The surface that this nanobody covers lies mostly on helices of the target, with a strand and loops at its edge. It is a mixed surface: acidic and basic side chains stand close together, with greasy patches between them. The target is the LexA repressor DNA-binding domain-containing protein from Bacillales; LexA proteins are best known for holding DNA-damage response genes in check. Every structure and every outcome described here is computed by a model that judges the interface, and none has been measured in a laboratory.

Target sequence: MLTRRQREVLDAIITFTQENNYPPTVREIGSMIGSKSPSTVQDLLKKLKRKGFVTWEPKIPRTIRIIKRIERRVKHGTRGKEPDYRVC

Starting nanobody: EVQLVESGGGLVQAGGSLGLSCSASGLTIGVSNMGWYRQAPGKQREFVARIGPFGKTDYADTVKGRFTISRDNAKNTVYLQMNSLKPEDTAVYYCSSESFLRPDYWGQGTLVTVSS

The two are predicted to dock like this:
């Protein structure tokens, strides 16, 4: 189960990559999720990695990649609840 | 709980200006495409404006050059500045949020009435 902040980080990676065709840096993720602390973002990324959602090459920027398939929630089911997403 | 709350609606004369805001809670808008839609009585909800997480904007043809969408991620708020208003702009305006992992969210709407 992802926490709210872990989900925001993962959403930032997906959204950035879709808009730019390359993965974000830690600082870019922080900017998107409203965190001024790179260590906070790094801790969230480590938890996502432990849960098998992402991986990266240490000390090499722009190498974060998503390793679990995630499908977007269907729009018509929206009622302000947590998203109903699928992990494969 | 995610909430989008619109404000700034009201009655305005044709040719006038009005600024709307949409405050988000339970959602960090920095990861979201934010937008404004409107619905006039008896009509379908229609797209007005959208602003992406990186500032890319898109507008309906009927509002281009008159409306400006902006976002302030630090205040978790999106804005719609409406200039040169016409009676045809009369509608309930809804703030929207779209991101990959979260459902689409809608505000309750704010009424804008443009009188001749």

Residues are numbered sequentially along each chain as shown. On the target, the helices supply R4, R7, E8, L10, D11, I14, T15, F16, E19 and M32, while I70, R72 and Y85 come from strands. The binder's residues discussed below lie in its three CDR loops. The starting nanobody is the first template, and the model cannot place it on the target with any confidence.

The first mutation is F54→V in CDR2, which trades a large aromatic side chain for a small aliphatic one. With the template's placement uncertain, no contact can be assigned to F54. The calculation is indifferent to the change, and the template stays. V54 has no dependable contacts either, so the result says little about what this position needs.

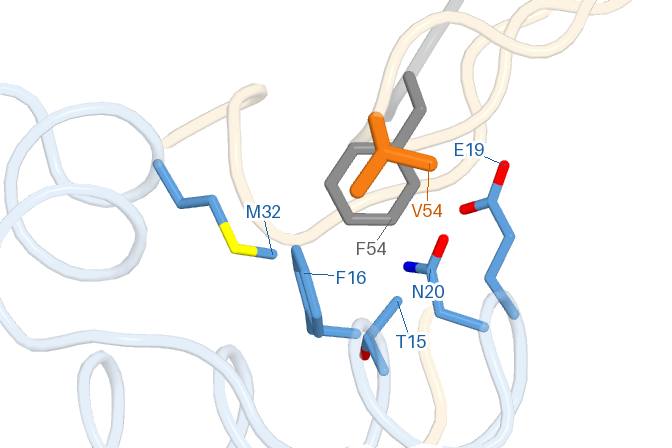
F54→V in CDR2, with the old side chain in gray, the new one in orange and target residues T15, F16, E19, N20 and M32 in blue. Only one of the repeated predictions is pictured each time, with dashes for its possible hydrogen bonds; the description keeps to bonds found in a majority of the models.

N33→Y, in CDR1, replaces a short amide with a phenol. N33 also has no reliable contacts in the template. The mutant is favored by the calculation and becomes the new template. Y33 now forms a hydrogen bond with the target's E19. A likely reason is that the longer polar side chain can reach this acid.

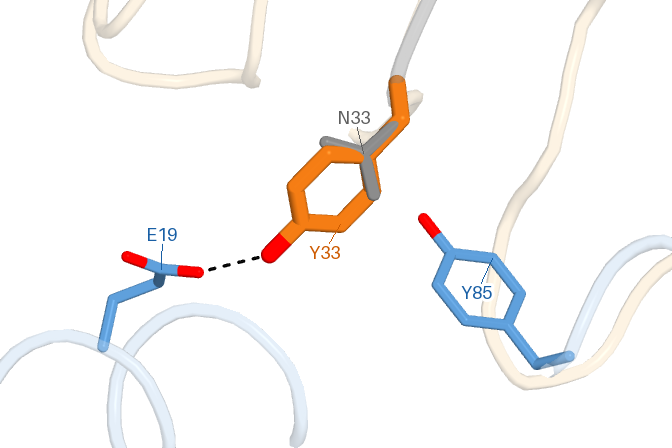
N33→Y in CDR1, with the old binder laid onto the new pose and target residues E19 and Y85 drawn.

In CDR3, S99 makes a hydrogen bond to the target's D11. The mutation S99→N keeps the position polar but makes it larger. The calculation disfavors it, so the template is unchanged. The mutant has no trustworthy placement, which leaves no contacts to compare; the added bulk may be what this spot resists.

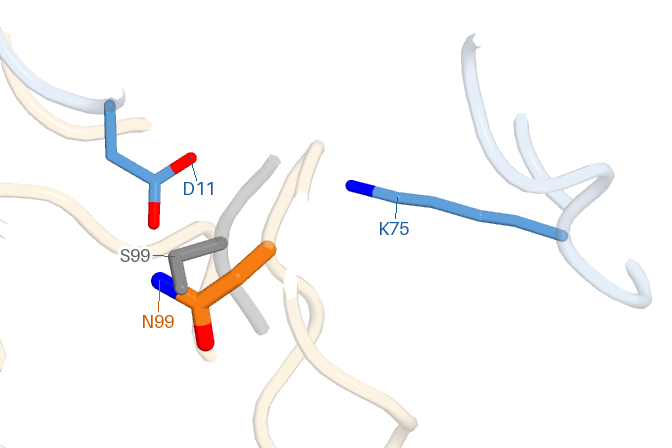
S99→N in CDR3, shown with target residues D11 and K75.

The next mutant, E98→G/R102→L, changes two charged CDR3 residues. E98 rests against P83 of the target, and R102 lies along R7. This pair is strongly disfavored by the calculation, and the template holds. Confidence in the placement is lost, and with two mutations made together, neither can be singled out. Losing both side chains' contacts may contribute.

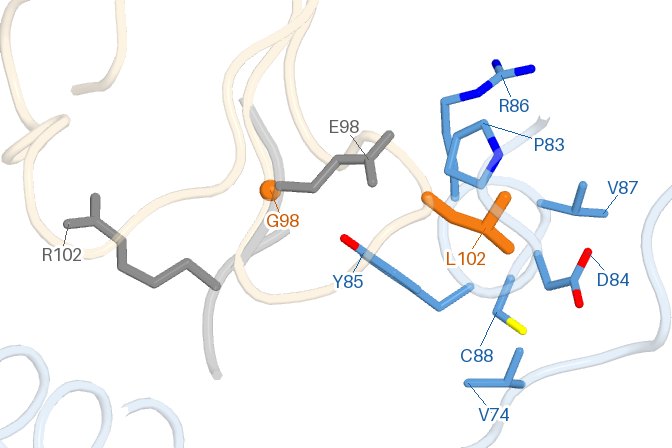
E98→G/R102→L in CDR3, with the mutant laid onto the earlier design's pose and target residues V74, P83, D84, Y85, R86, V87 and C88 drawn.

S99→R returns to the serine that hydrogen-bonds to D11, this time with a long, positively charged side chain. On charge alone, arginine might seem a good partner for an acid. Even so, the mutant is disfavored, and S99 remains in the template. No reliable contacts emerge for R99. As N99 fares poorly too, size is a more plausible problem than charge.

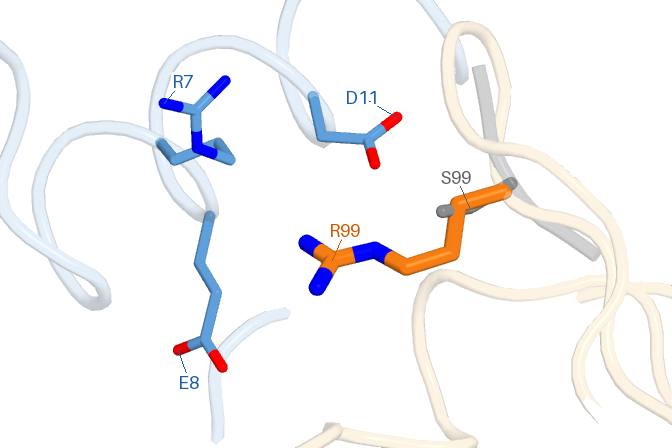
S99→R in CDR3, with the mutant laid onto the earlier design's pose and target residues R7, E8 and D11 drawn.

F54→Y/K56→N/L101→A spans CDR2 and CDR3. F54 packs against T15, F16, E19 and M32; K56 has no lasting contact with the target; L101 sits among R7, L10, D11 and I14. The calculation disfavors the combination, and the template is kept. The mutant's placement is unreliable. Shrinking L101 probably gives up greasy contact, but the trio does not show how much each mutation matters.

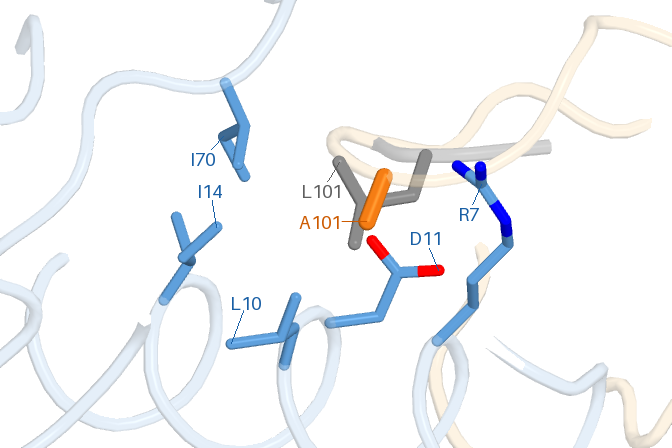
L101→A in CDR3, shown with target residues R7, L10, D11, I14 and I70.

E98→L/R102→F revisits the two charged CDR3 positions, where E98 touches P83 and R102 lies against R7. This mutant is strongly favored by the calculation and becomes the template. F102 packs against R4, R7 and E8, while L98 only grazes K75. Replacing a positive charge beside R7 with a neutral aromatic ring plausibly helps, although the two mutations arrive together.

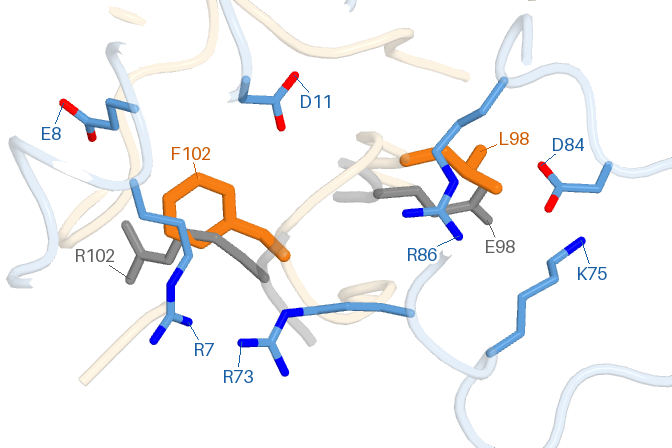
E98→L/R102→F in CDR3, shown with target residues R7, E8, D11, R73, K75, D84 and R86.

F54→I/D104→N pairs a CDR2 mutation with one in CDR3. F54 packs against F16, E19 and M32, and D104 comes just within reach of K75 and H76. The verdict is strongly against the mutant, and the template survives. I54 keeps F16 and E19 but loses M32, and nearby P53 loses T15. N104 gains a hydrogen bond to R72, and S99 now hydrogen-bonds to D11. The smaller side chain at 54 may fill the site less well, but the gains mean that contacts alone do not explain so large a drop.

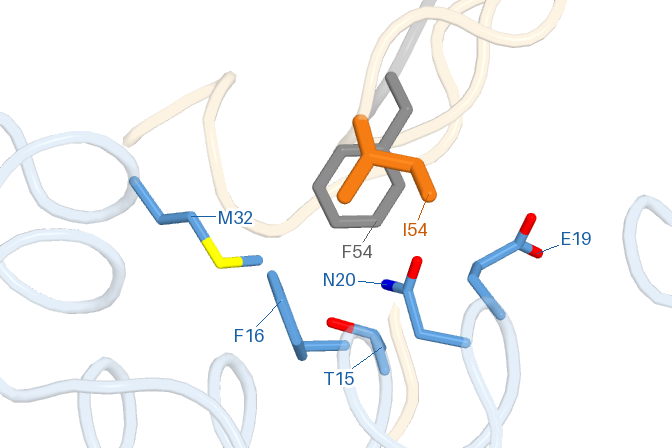
F54→I in CDR2, shown with target residues T15, F16, E19, N20 and M32.

P53→H/L98→V/S99→N touches CDR2 once and CDR3 twice. P53 packs against T15, L98 brushes K75, and S99 has only a marginal contact with D11. The calculation strongly disfavors this mutant, leaving the template in place. The binder shifts on the target: H53 packs against M32 and its backbone hydrogen-bonds to E19, V98 lies near E82, and N99 stays near D11. Y33 loses its hydrogen bond to E19, and F100 no longer packs against R72. The shift prevents assigning the loss to one mutation.

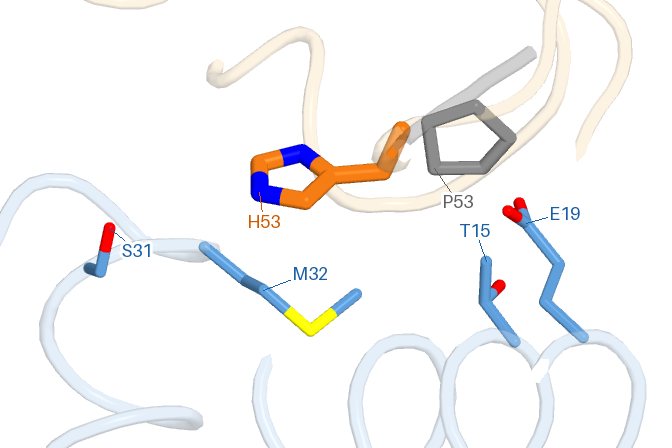
P53→H in CDR2, shown with target residues T15, E19, S31 and M32.

G26→R/Y33→H/L98→R places two mutations in CDR1 and one in CDR3. G26 lies at the edge of R4, Y33 hydrogen-bonds to E19, and L98 lightly meets K75. This mutant is favored and becomes the template. H33 keeps the hydrogen bond to E19, so a different polar ring can serve there. The backbone of R26 hydrogen-bonds to R4, while R98 sits near the like-charged K75, an apparent drawback. S99 regains its hydrogen bond to D11, and the backbone of L101 gains one to R7. Which mutation brings the benefit is unresolved.

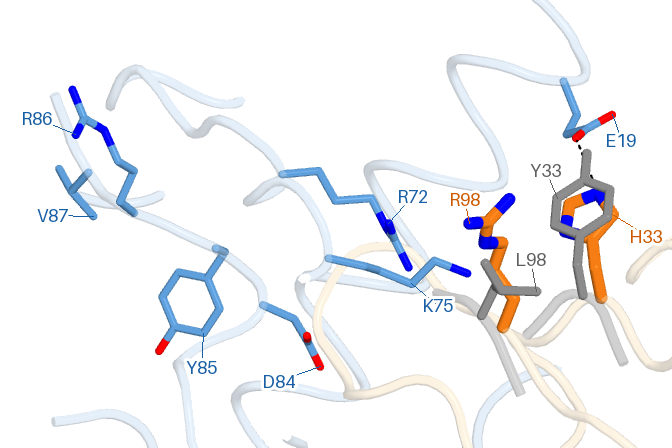
Y33→H in CDR1 and L98→R in CDR3, shown with target residues E19, R72, K75, D84, Y85, R86 and V87.

G30→Y/L101→S joins CDR1 and CDR3. G30 just meets M32, whereas L101 is deeply engaged: it packs against R7, L10, D11, I14 and Y85, and its backbone hydrogen-bonds to R7 and D11. The calculation comes down heavily against the pair, and the template does not change. Y30 gains packing with M32, I33 and G34, but S101 loses L10, I14 and Y85 as the binder shifts. A small polar side chain is a poor substitute for leucine in a greasy pocket, which may outweigh the gains.

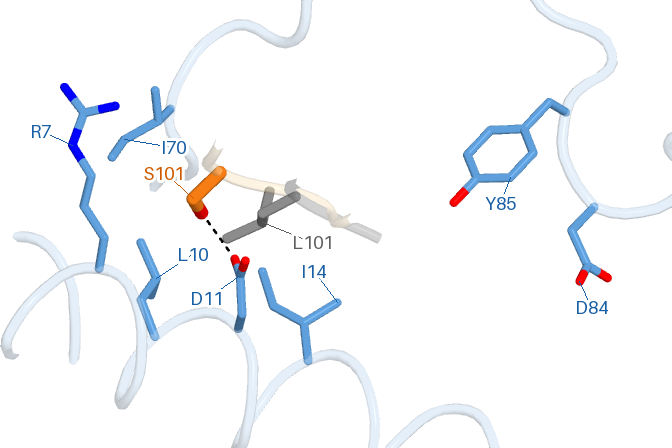
L101→S in CDR3, shown with target residues R7, L10, D11, I14, I70, D84 and Y85.

L27→D/F102→Y introduces an acid in CDR1 and a hydroxyl in CDR3. L27 skims R4, and F102 packs against R4, R7 and E8. Strong disfavor follows, and the template goes on unaltered. D27 still only skims R4. Y102 forms a hydrogen bond to R7 but no longer packs against R4 or E8, and L101 loses its packing and backbone hydrogen bond with R7. The added polarity may disturb this packing, though the pair leaves the cause open.

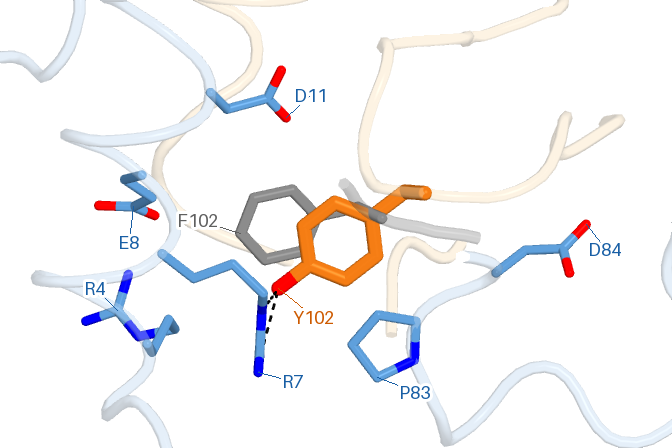
F102→Y in CDR3, shown with target residues R4, R7, E8, D11, P83 and D84.

F54→L tests a single mutation in CDR2, at the phenylalanine packed against T15, F16, E19 and M32. It is disfavored by the calculation, so F54 stays in the template. L54 retains F16, E19 and M32 but loses T15; farther away, the backbone of L101 loses its hydrogen bond to R7. Leucine is greasy but lacks an aromatic ring, and the reduced contact with T15 fits a preference for the larger, flat side chain.

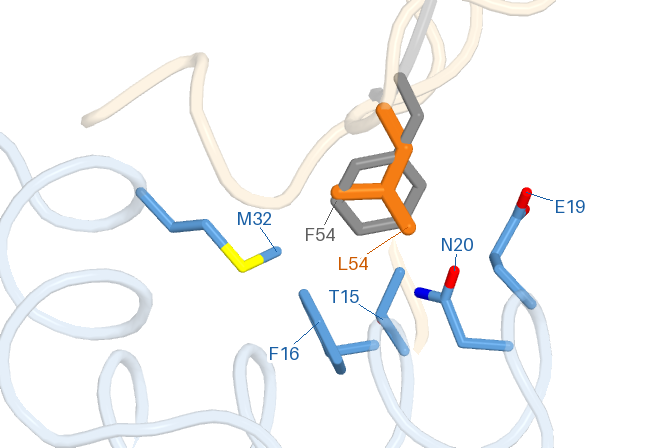
F54→L in CDR2, shown with target residues T15, F16, E19, N20 and M32.

G30→Y/H33→Y/F54→L combines two CDR1 mutations with the CDR2 leucine. G30 meets M32 only at its edge, H33 hydrogen-bonds to E19, and F54 has the packing just described. The calculation strongly disfavors the mutant, and the template is retained. Y30 packs against M32, I33 and G34; Y33 keeps E19 and adds T15; L54 loses T15. Meanwhile T28 loses I33 and V31 loses M32. Bulky Y30 may crowd out its neighbors, but its own share of the loss is not isolated.

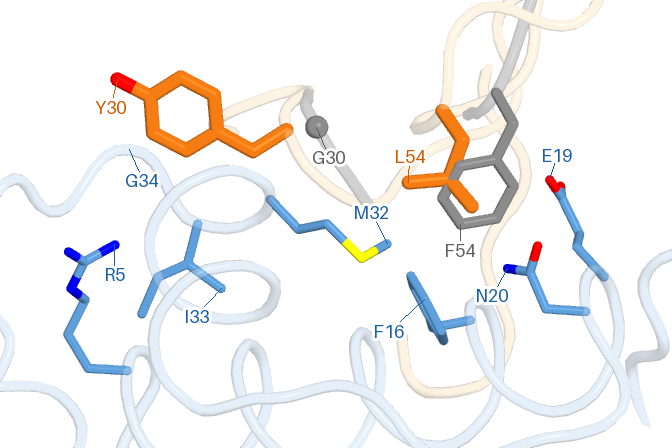
G30→Y in CDR1 and F54→L in CDR2, shown with target residues R5, F16, E19, N20, M32, I33 and G34.

V31→I/R98→S/F102→L changes one residue in CDR1 and two in CDR3. V31 packs against D11, A12 and M32; R98 lies near K75; F102 packs against R4, R7 and E8. The mutant is disfavored, and the template remains. I31 keeps its contacts and adds E8, and S98 lightly meets R72 and K75. L102, however, keeps only R7. The loss of aromatic packing at 102 is a reasonable suspect, with the other two mutations still in play.

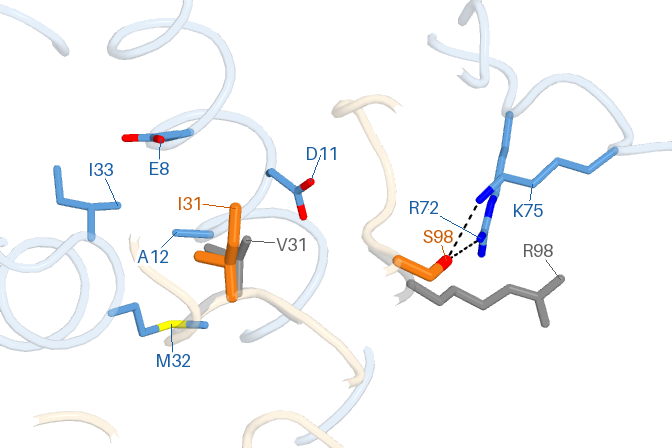
V31→I in CDR1 and R98→S in CDR3, shown with target residues E8, D11, A12, M32, I33, R72 and K75.

V31→S/F100→H/L101→F alters three greasy residues. V31 packs against D11, A12 and M32; F100 packs against I14 and Q18 while its backbone hydrogen-bonds to D11; L101 fills the site formed by R7, L10, D11, I14 and Y85. The calculation strongly disfavors the set, and the template is untouched. S31 hydrogen-bonds to D11 but loses A12 and M32. H100 gains a hydrogen bond to Q18. F101 reaches I70 but loses its contacts with R7, and S99 loses its hydrogen bond to D11. The smaller, polar S31 gives up greasy contact, but the three effects cannot be separated.

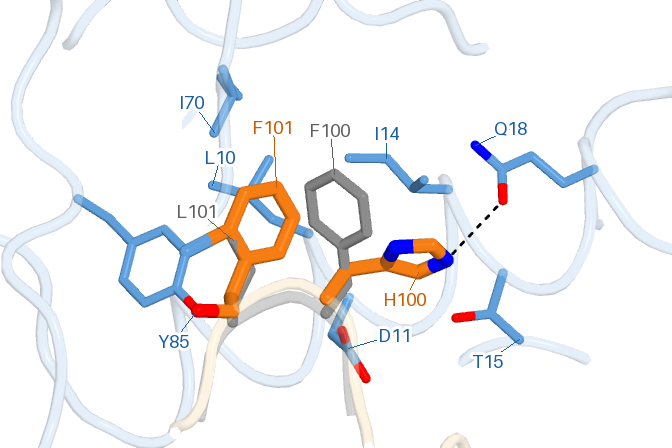
F100→H/L101→F in CDR3, shown with target residues L10, D11, I14, T15, Q18, I70 and Y85.

V31→I/S32→F enlarges two neighboring CDR1 residues. V31 packs against D11, A12 and M32, while S32 has no lasting contact with the target. The pair is favored by the calculation and becomes the template. I31 extends its packing to E8, although T28 loses its hydrogen bond to that residue. F32 also lacks a lasting target contact. The extra reach of I31 may help, but the contacts do not reveal what F32 contributes.

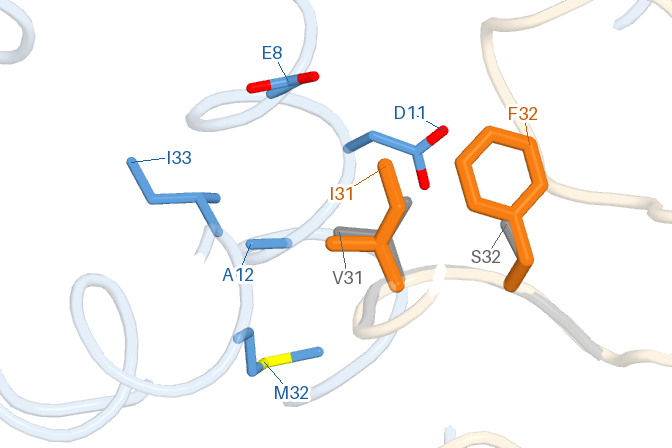
V31→I/S32→F in CDR1, shown with target residues E8, D11, A12, M32 and I33.

G30→Y/G52→S/L101→S places one mutation in each CDR. G30 touches the edge of M32, G52 has no lasting contact, and L101 packs against R7, L10, D11, I14 and Y85. Again the calculation is strongly unfavorable, and the template stands. The binder shifts: Y30 packs against M32, I33 and G34, S52 comes near E19, and R98 forms a salt bridge with E82. Yet S101 loses L10, I14 and Y85, and H33 loses its hydrogen bond to E19. Losing the leucine's greasy contact is a likely part of the cost, though not an isolated one.

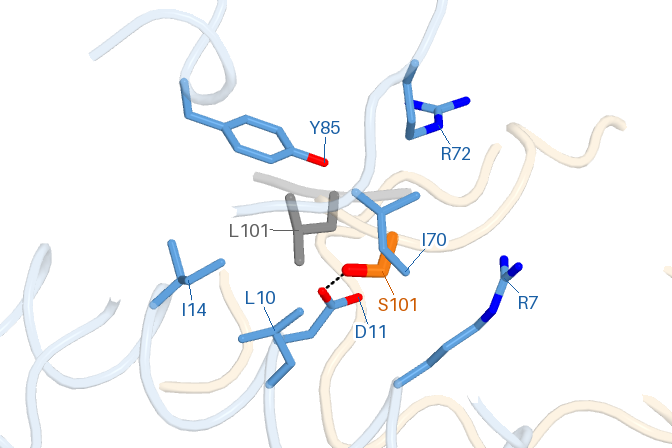
L101→S in CDR3, shown with target residues R7, L10, D11, I14, I70, R72 and Y85.

D104→T, alone in CDR3, removes an acid that forms a salt bridge with the target's R72. The calculation is neutral, and D104 stays in the template. T104 only skims R72 and D84. The lost salt bridge would suggest a penalty, so the contacts do not explain why the mutation is tolerated.

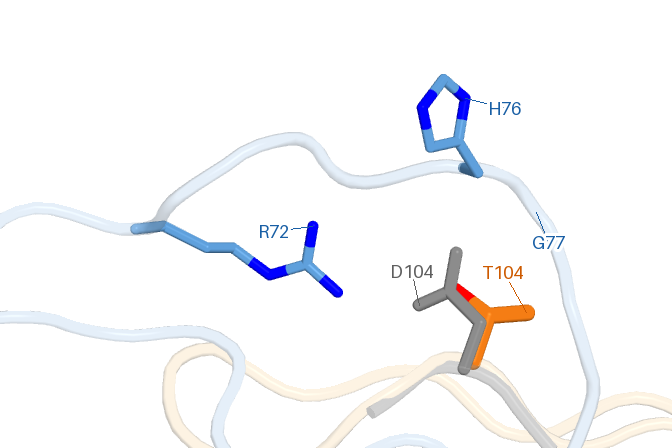
D104→T in CDR3, shown with target residues R72, H76 and G77.

The last template is therefore the best design overall. It is strongly favored over the starting nanobody, and its predicted interface is confident. It differs from the start by G26→R, V31→I, S32→F, N33→H, E98→R and R102→F.

Final nanobody: EVQLVESGGGLVQAGGSLGLSCSASRLTIGIFHMGWYRQAPGKQREFVARIGPFGKTDYADTVKGRFTISRDNAKNTVYLQMNSLKPEDTAVYYCSSRSFLFPDYWGQGTLVTVSS

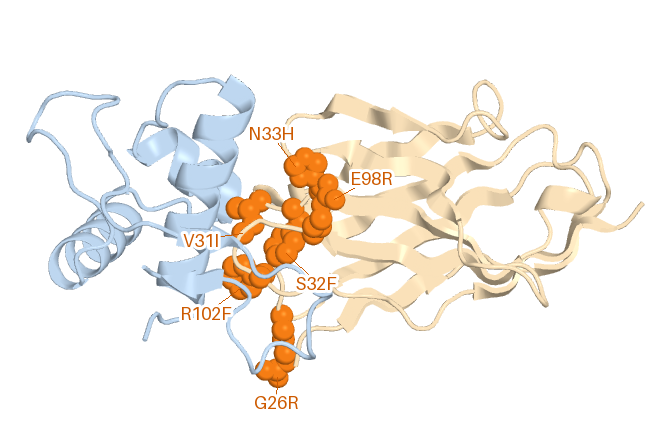
The whole final complex, with the target in pale blue, the binder in pale orange and the side chains that differ from the start shown as orange spheres.

The predictions favor a binder that sets a greasy CDR3 tip into the target's helices and surrounds it with a few well-placed polar contacts. At 101, keep leucine for L10, I14 and Y85: alanine, serine and phenylalanine all appear in disfavored mutants, though always with other mutations. At 102, phenylalanine suits the surface around R4, R7 and E8; leucine and tyrosine appear only in disfavored combinations. F100 adds packing against I14 and I70, but its one replacement, histidine, is not tested alone.

At 99, serine is the clearest small polar choice beside D11, since asparagine and arginine are each disfavored alone. At 33, a polar ring that can hydrogen-bond to E19 is favored: tyrosine improves on asparagine by itself, and histidine keeps the contact in a favored combination. At 54, phenylalanine is the safest choice against F16, E19 and M32. Leucine alone is disfavored there; valine's neutral result comes from a template without a reliable placement.

At 31, a branched greasy residue fits near A12 and M32. Isoleucine reaches farther than valine, but its benefit is not separated from that of F32. Position 98 remains open, because leucine and arginine both occur in favored mutants despite having little productive contact. D104 can pair with R72, yet threonine does equally well in the calculation.

Avoid trading L101 for a small or polar side chain, and avoid bulk at S99. Be wary of tyrosine at G30: it gains contacts each time, but every mutant carrying it is strongly disfavored, always alongside other mutations. Above all, the predictions favor preserving the fit of the whole interface over adding one more contact.